Antibody Fv designs against a DUF3006 protein

The target is a DUF3006 domain-containing protein from Clostridiaceae.

Target sequence: MKVLIDRFEGDYAVCERENREIINIEKYKIPKEAKEGDVLIIENDRIIIDKEETEKRKKEIEALTDDIWE

Starting Fv, numbered sequentially along each chain: VH: QVQLQQSGAELVRPGTSVKISCKASGYTFRNLSIGWVKQRPGHGLEWIGDISGRKGTINYNEKFKGKATLTADTSSSTAYMQLSSLTSEDSAVYFCATWLNGTAYWGQGTTLTVSS VL: DIQMTQSSSSFSVSLGDRTTITCKASEDIDNDLAWFQQKPGNAPRLLISGASTLQTGVPSRFSGSGSGKDYTLSITSLQTEDVATYYCQQTLTALYTFGGGTKLEIK

The predicted pose of the binder on its target:
């Protein structure tokens, strides 16, 4: 399952699935380097940052803003 | 634990508009995405769209674009759906609902009757 | 979008019998399927999420199974309070879609 970190609140990350379901994940279960906007992969025994999907989303945002500057 | 309380039944004439409310309690509203569902006899359940409580970001089912307008007021923990240019086809029970942590929570439903 | 089909619109069943309700998706939904029970005048009640995860407070006579496109809700030892309409819902993608519903009636 993949989720987007929307924000951190207290001991939890508030995350959103692509289908708009909200998933709360306890901060101690996620990588310490995880930040708002990162995509997580949740598998039975671990949670990791999906670096490939995170980079893809960053590039999509950059593409939308490039036209503004020129 | 999440409770969704909807506004009461509405009886209205064709061509008018109506605004249905859905107040959330028992959880932080800005951390919810509120969806809306139409139920007519013989037509089952249709997902109209959803709105993020924090950002107001909206997904509309294409079938309901121009018919439904979704808004949210975080200060009152309330989501709204406005239905415009009402016809008899809009007579239905409307629910708000949210998916949170593998569980679905539903409002009690709002019956809309459009009658000439 | 993903279409959900419940082939039977209604059954008549005897108390105490085992009953199954089927739901077919137009594409693989990777077990992102929910089952709801709805009684007249009420909102739907979630029974099962993730195809097979029984919700808290739902009797153990309810169970869900299936994968890919084909899913089943089972009710063992049918009780009078199980008379209702049952809906499946795909939860793979935003803008969820529902099956047409299956109404259970007592003989």
């Amino acid at each position: 399952m993949k989720v987007l970190i929307d924000r951190f609140e207290g001991d939890y990350a508030v995350c959103e699935r692509e289908n708009r379901e909200i998933i709360n994940i306890e901060k101690y279960k996620i990588p310490k380097e995880a930040k708002e906007g990162d995509v997580l992969i949740i598998e039975n025994d671990r949670i990791i940052i999906d670096k490939e999907e995170t980079e893809k989303r960053k590039k999509e945002i950059e593409a939308l803003t490039d036209d503004i500057w020129e | 634990q999440v409770q969704l309380q909807q506004s009461g039944a509405e009886l209205v004439r064709p061509g008018t508009s109506v605004k249905i409310s859905c107040k959330a309690s028992g959880y932080t509203f800005r951390n919810l995405s509120i969806g809306w569902v139409k139920q007519r006899p013989g037509h089952g359940l249709e997902w109209i769209g959803d709105i993020s409580g924090r950002k107001g970001t909206i997904n509309y089912n294409e079938k309901f674009k121009g018919k439904a307008t979704l808004t949210a007021d975080t200060s009152s923990s309330t989501a709204y759906m406005q239905l415009s240019s009402l016809t008899s086809e809009d007579s239905a029970v409307y629910f708000c609902a949210t998916w949170l942590n593998g569980t679905a929570y539903w409002g009690q439903g709002t019956t809309l009757t459009v009658s000439s | 979008d993903i279409q959900m089909t419940q082939s039977s619109s209604s059954f008549s069943v005897s108390l105490g019998d085992r009953t199954t309700i089927t739901c077919k998706a137009s594409e693989d939904i990777d077990n992102d399927l929910a089952w709801f029970q709805q009684k007249p005048g009420n909102a739907p009640r979630l029974l099962i999420s993730g195809a097979s995860t029984l919700q808290t407070g739902v009797p153990s006579r309810f169970s869900g199974s299936g994968s890919g496109k084909d899913y089943t809700l089972s009710i063992t030892s049918l009780q009078t309070e199980d008379v209702a309409t049952y809906y499946c819902q795909q939860t793979l993608t935003a803008l969820y879609t529902f099956g047409g519903g299956t109404k259970l009636e007592i003989k």

All structures and binding effects here are predictions from computer-generated interfaces, not measurements.

1. Is the VH Thr28 to Ser design predicted to outperform the starting Fv? Thr28, in CDR-H1, has no lasting contact with the target. Result: No, they perform alike. Serine makes no contact either, so the missing methyl group probably matters little. The starting Fv remains the incumbent, the best design so far.

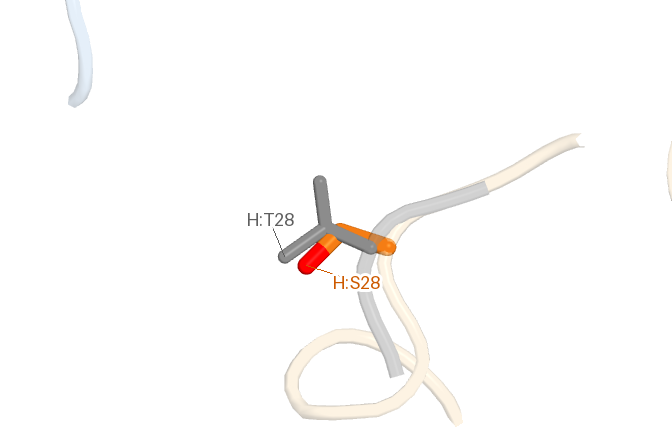
VH Thr28 to Ser, with no target residue near enough to draw; close-ups show old side chains in gray, new ones in orange and target residues in blue. In every panel, a dashed line is a polar contact in that particular model; the text follows the consensus of the predictions, so the two can differ.

2. How does VL Leu92 to Pro alter the interaction? Leu92, in CDR-L3, only brushes target Asn19. Result: The predicted interaction is essentially unaltered, and the incumbent stays. Proline grazes target Arg17, Glu18 and Asn19, which suggests a peripheral position that tolerates a rigid ring.

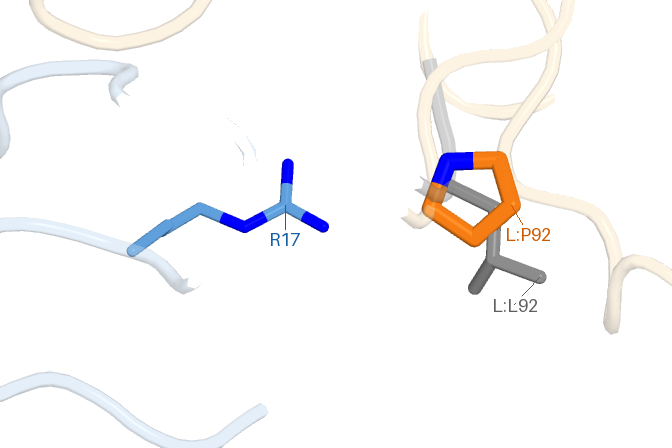
VL Leu92 to Pro, with target Arg17.

3. Would VH Arg54 to Tyr with VL Thr91 to Asn hold the target more firmly? Arg54, in CDR-H2, forms a salt bridge with target Asp6 and lies against the like-charged Arg7. Thr91, in CDR-L3, hydrogen-bonds through its backbone to target Asn19. Result: No, less firmly in the prediction, so neither is kept. Tyr54 rests on Asp6 and Arg7, Asn91 retains the backbone bond, and VH Asn101 loses a hydrogen bond to target Asn24. The lost salt bridge is a plausible cause, but the substitutions cannot be separated.

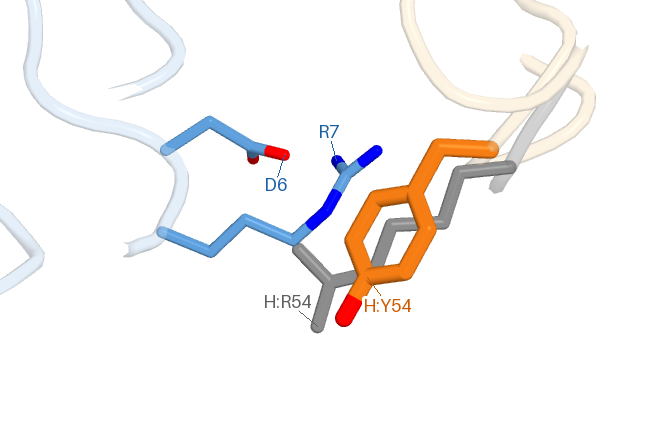
VH Arg54 to Tyr, with target Asp6 and Arg7.

4. Is VH Tyr27 to Thr harmful or helpful? Tyr27, in CDR-H1, hydrogen-bonds to target Asn24. Result: Neither, apparently: predicted binding is about the same, and the incumbent stands. The shorter threonine loses touch with the target, and VH Asn101 also gives up a hydrogen bond to Asn24. These particular bonds seem to contribute little.

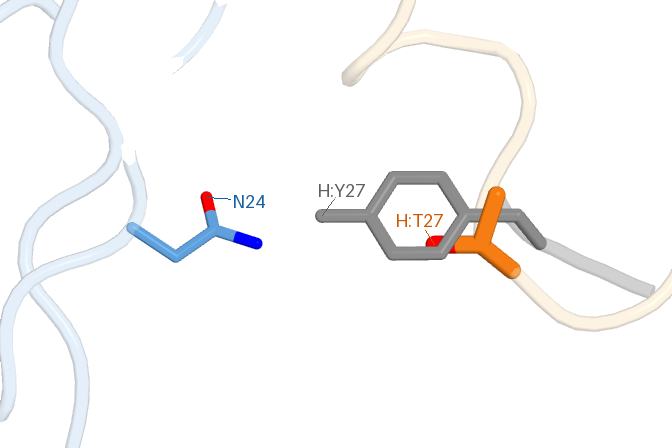
VH Tyr27 to Thr, with target Asn24.

5. Does a design with VL Asn31 to Ser and VL Asp32 to Glu outperform the incumbent? Both sit in CDR-L1, where Asn31 has no stable target contact and Asp32 forms a salt bridge with target Arg17. Result: Yes, it is predicted to bind better and becomes the incumbent, carrying both forward. Ser31 stays clear of the target, and Glu32 keeps the bridge. The longer acid may meet Arg17 more comfortably, though neither substitution can be credited alone.

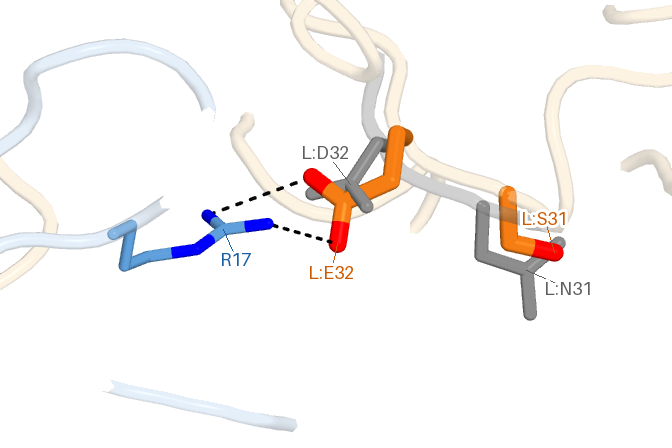
VL Asp32 to Glu and VL Asn31 to Ser, with target Arg17.

6. What do VH Leu32 to Ile and VL Ala94 to Leu do to the interaction? Leu32, in CDR-H1, lightly touches target Ile22, while Ala94, in CDR-L3, nestles against target Asn19. Result: The predicted interaction is greatly diminished, and both are dropped. The complex cannot be modelled reliably, so new contacts are unknown. Leucine may crowd the target's Asn19 loop, or isoleucine's branching may disturb CDR-H1.

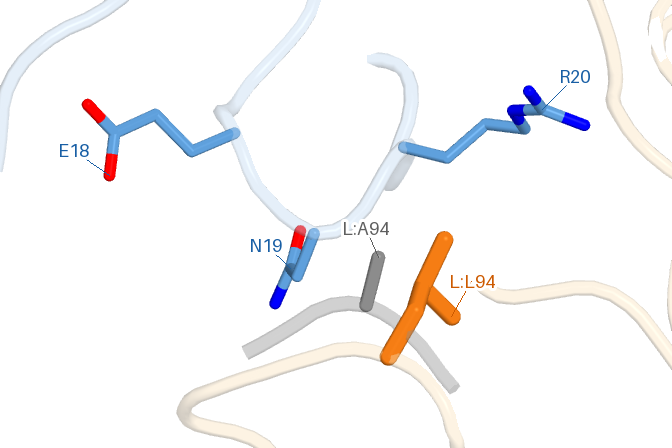
VL Ala94 to Leu, with target Glu18, Asn19 and Arg20.

7. With VL Gln55 to Ala, would the Fv grip more firmly? Gln55, in CDR-L2, makes no persistent contact with the target. Result: No, the predicted grip is far weaker, and Gln55 stays. Alanine makes no contact either, so the contacts do not explain the loss. An indirect role in supporting the binding loops is possible.

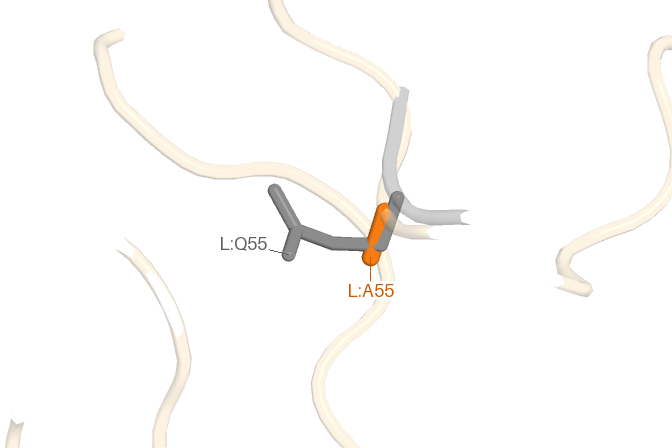
VL Gln55 to Ala, with no target residue within drawing range.

8. Does VH Asp50 to Lys help or harm? Asp50, in CDR-H2, forms a salt bridge with target Arg20. Result: It apparently does great harm to predicted binding and is rejected. No dependable binding arrangement emerges. Reversing the charge probably replaces attraction to Arg20 with repulsion.

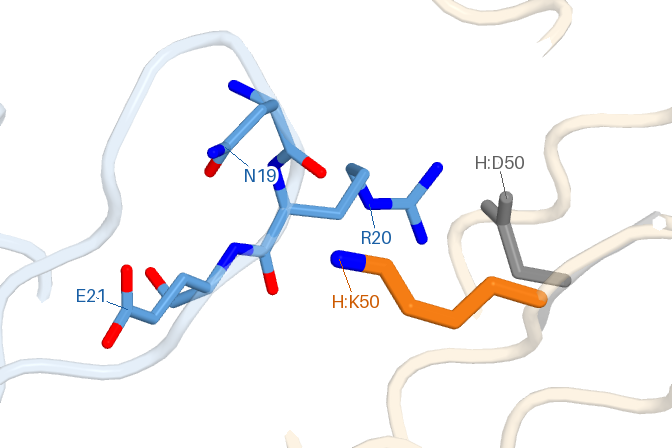
VH Asp50 to Lys, overlaid on the incumbent's pose, with target Asn19, Arg20 and Glu21.

9. Does VH Asp50 to Glu with VH Arg54 to Gly beat the incumbent? These CDR-H2 residues form salt bridges with target Arg20 and Asp6, respectively. Result: No, it underperforms in the prediction, and neither is retained. Glu50 only skims Arg20, and Gly54 hardly reaches target Arg7. Hydrogen bonds from VH Asn31 to target Glu9 and VH Thr57 to Arg20 disappear, although the VH Arg30 backbone now bonds to Arg7 and VL Ala94 meets Arg20. Losing both bridges probably outweighs these gains, with each substitution's share unknown.

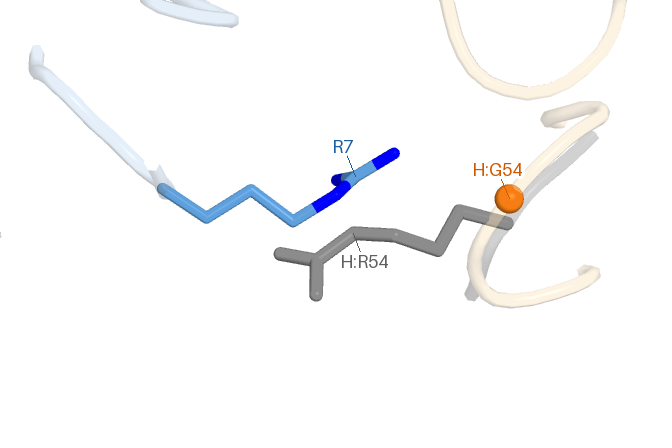
VH Arg54 to Gly, with the earlier binder overlaid on the new pose and target Arg7 drawn.

10. How does VH Ser33 to Lys change the interaction? Ser33, in CDR-H1, makes only glancing contact with target Arg20 and Ile22. Result: The modelled interaction is diminished, so the incumbent stays. Lysine gains a salt bridge with target Glu16, lies along Arg20 and hydrogen-bonds to its backbone, while VL Ala94 also meets Arg20. Placing a positive charge so near that arginine may cost more than the new contacts repay.

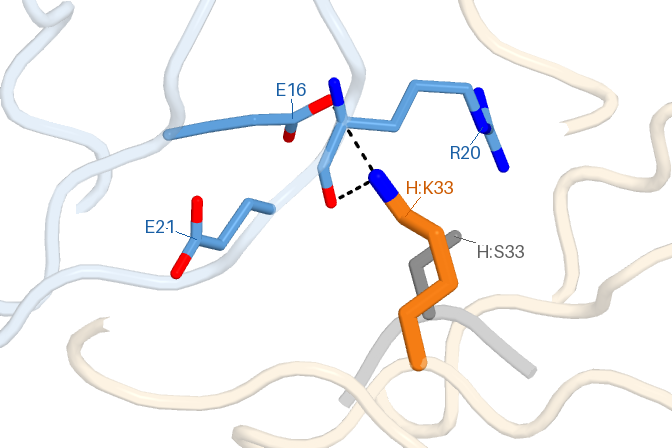
VH Ser33 to Lys, with target Glu16, Arg20 and Glu21.

11. Would VH Gly102 to Pro with VL Leu92 to Ile give a firmer hold? Gly102, in CDR-H3, hydrogen-bonds through its backbone to target Glu21, and Leu92 brushes target Asn19. Result: No, the predicted hold is far weaker, and both are discarded. The Fv's placement becomes uncertain. Proline lacks a backbone NH to donate and restricts the loop's shape, making it the likelier cause, especially as VL position 92 tolerated change earlier. Neither substitution is tested alone, however.

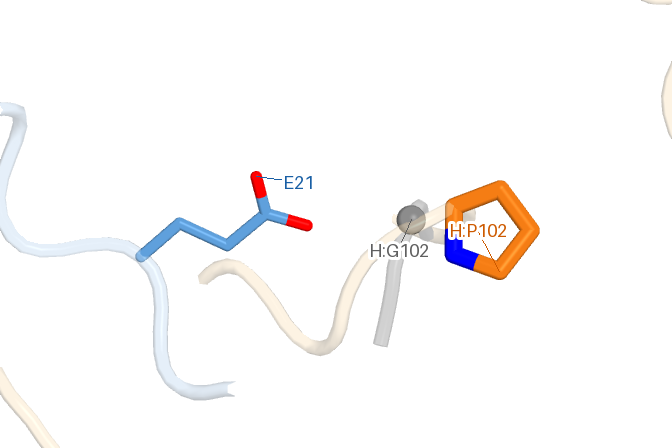
VH Gly102 to Pro, superimposed on the incumbent's pose, with target Glu21.

12. Is VL Glu32 to Gln helpful or harmful? Glu32 supplies the CDR-L1 salt bridge to target Arg17. Result: Very harmful, according to the prediction, and Glu32 stays. There is no trustworthy model of this complex. Glutamine is nearly the same size but neutral, so the negative charge shared by aspartate and glutamate appears to be what matters.

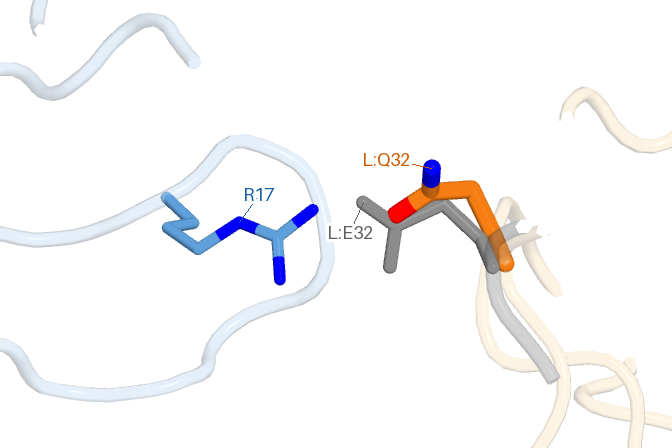
VL Glu32 to Gln, placed in the incumbent's pose, with target Arg17.

13. Does the VH Asn101 to Ile design outperform the incumbent? Asn101, in CDR-H3, pairs backbone to backbone with target Ile22, rests against target Asn24 and hydrogen-bonds to both its backbone and side chain. Result: No, it is predicted to underperform by a wide margin and is set aside. Its binding geometry is unresolved. Isoleucine cannot form side-chain hydrogen bonds, and its branched bulk may upset the pairing with the target strand.

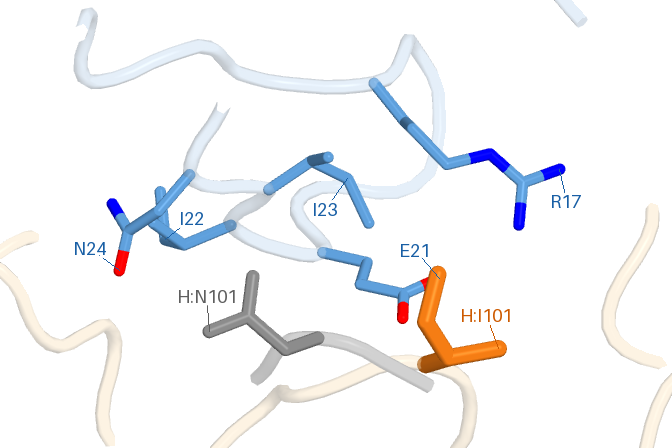
VH Asn101 to Ile, overlaid on the incumbent's pose, with target Arg17 and Glu21 through Asn24.

14. What effect does VH Asp50 to Asn have on the interaction? Asp50 is the charged partner of target Arg20. Result: The computed interaction is diminished, and Asp50 is retained. Asparagine only grazes Arg20, and VH Thr57 loses its backbone hydrogen bond to that residue. Taken with the lysine and glutamate designs, this suggests that both aspartate's charge and its short reach suit the site.

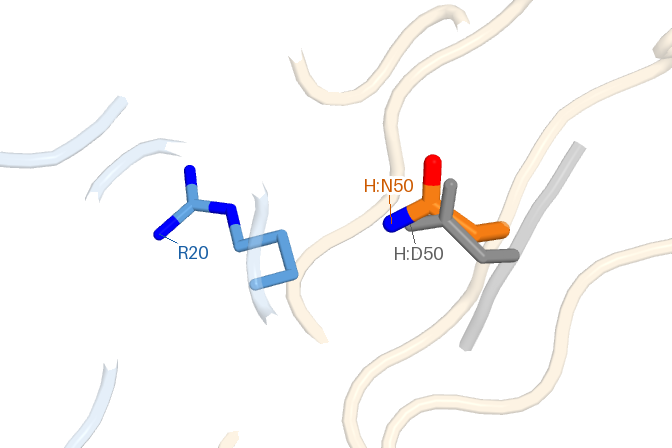
VH Asp50 to Asn, with target Arg20.

15. With VL Tyr96 to Lys, would the Fv hold on more firmly? Tyr96, in CDR-L3, lies against target Asn19 and hydrogen-bonds to its backbone. Result: Yes, more firmly by prediction, and this design becomes the incumbent. Lysine preserves both contacts, while VH Asp50 now presses against target Arg20 and VH Thr57 gains a hydrogen bond to it. The slimmer, flexible side chain may let Arg20 settle closer to CDR-H2.

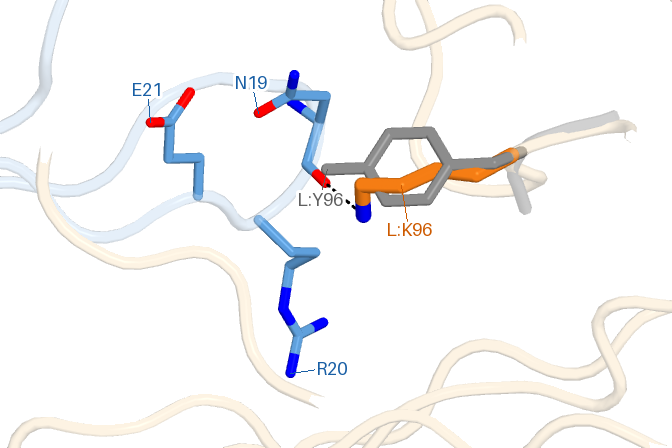
VL Tyr96 to Lys, with target Asn19, Arg20 and Glu21.

16. Is VH Ser33 to Tyr harmful or helpful? The small serine scarcely reaches target Arg20 and Ile22. Result: Helpful, apparently: predicted binding improves, and the substitution is kept. Tyrosine hydrogen-bonds to target Glu16 and lies against Glu16, Arg20 and Ile22. VH Tyr27 gains packing with target Asn24, and VL Ala94 with Arg20. Arg20 loses its hydrogen bonds to VH Thr57 and its close packing with VH Asp50, though their salt bridge survives. The ring probably fills the space without the repulsion that lysine brings.

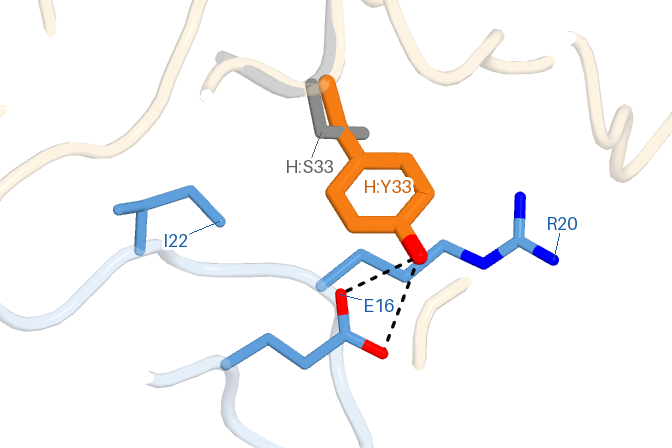
VH Ser33 to Tyr, with target Glu16, Arg20 and Ile22.

The best design overall combines VH Ser33 to Tyr with VL Asn31 to Ser, Asp32 to Glu and Tyr96 to Lys. It is predicted to bind far better than the starting Fv, through a confidently modelled interface.

Final sequence: VH: QVQLQQSGAELVRPGTSVKISCKASGYTFRNLYIGWVKQRPGHGLEWIGDISGRKGTINYNEKFKGKATLTADTSSSTAYMQLSSLTSEDSAVYFCATWLNGTAYWGQGTTLTVSS VL: DIQMTQSSSSFSVSLGDRTTITCKASEDIDSELAWFQQKPGNAPRLLISGASTLQTGVPSRFSGSGSGKDYTLSITSLQTEDVATYYCQQTLTALKTFGGGTKLEIK

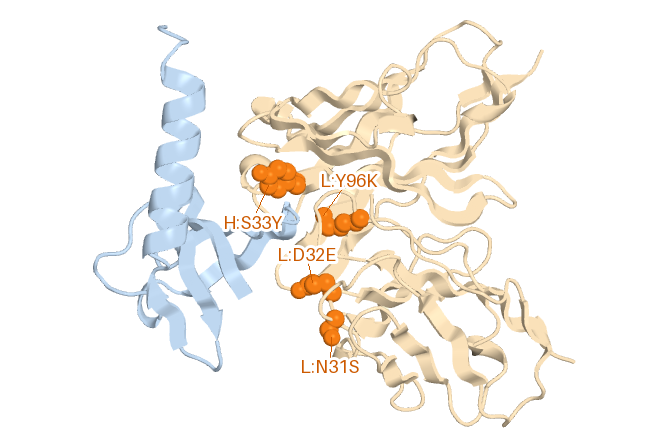
The whole final complex, with the target in pale blue, the Fv in pale orange and the side chains that differ from the start as orange spheres.

What does this target want from a binder? The predictions favor acids facing its Arg17 and Arg20: glutamate at VL 32 and aspartate at VH 50. They favor a neutral tyrosine at VH 33 to span target Glu16, Arg20 and Ile22, and lysine over tyrosine at VL 96, beside target Asn19. The best model also keeps VH Arg54 and Lys55 paired with target Asp6, while CDR-H3 follows the target strand from Glu21 to Asn24 using Trp99, Leu100, a polar Asn101 and Gly102.

The predictions argue against neutralizing either acid, placing lysine at VH 33 or 50, putting isoleucine at VH 101, or trimming VL Gln55 to alanine. Proline at VH 102, extra bulk at VL 94 and removing the charge at VH 54 are suspect, though seen only in paired substitutions. VH 27, VH 28 and VL 92 each tolerate a change with no predicted gain.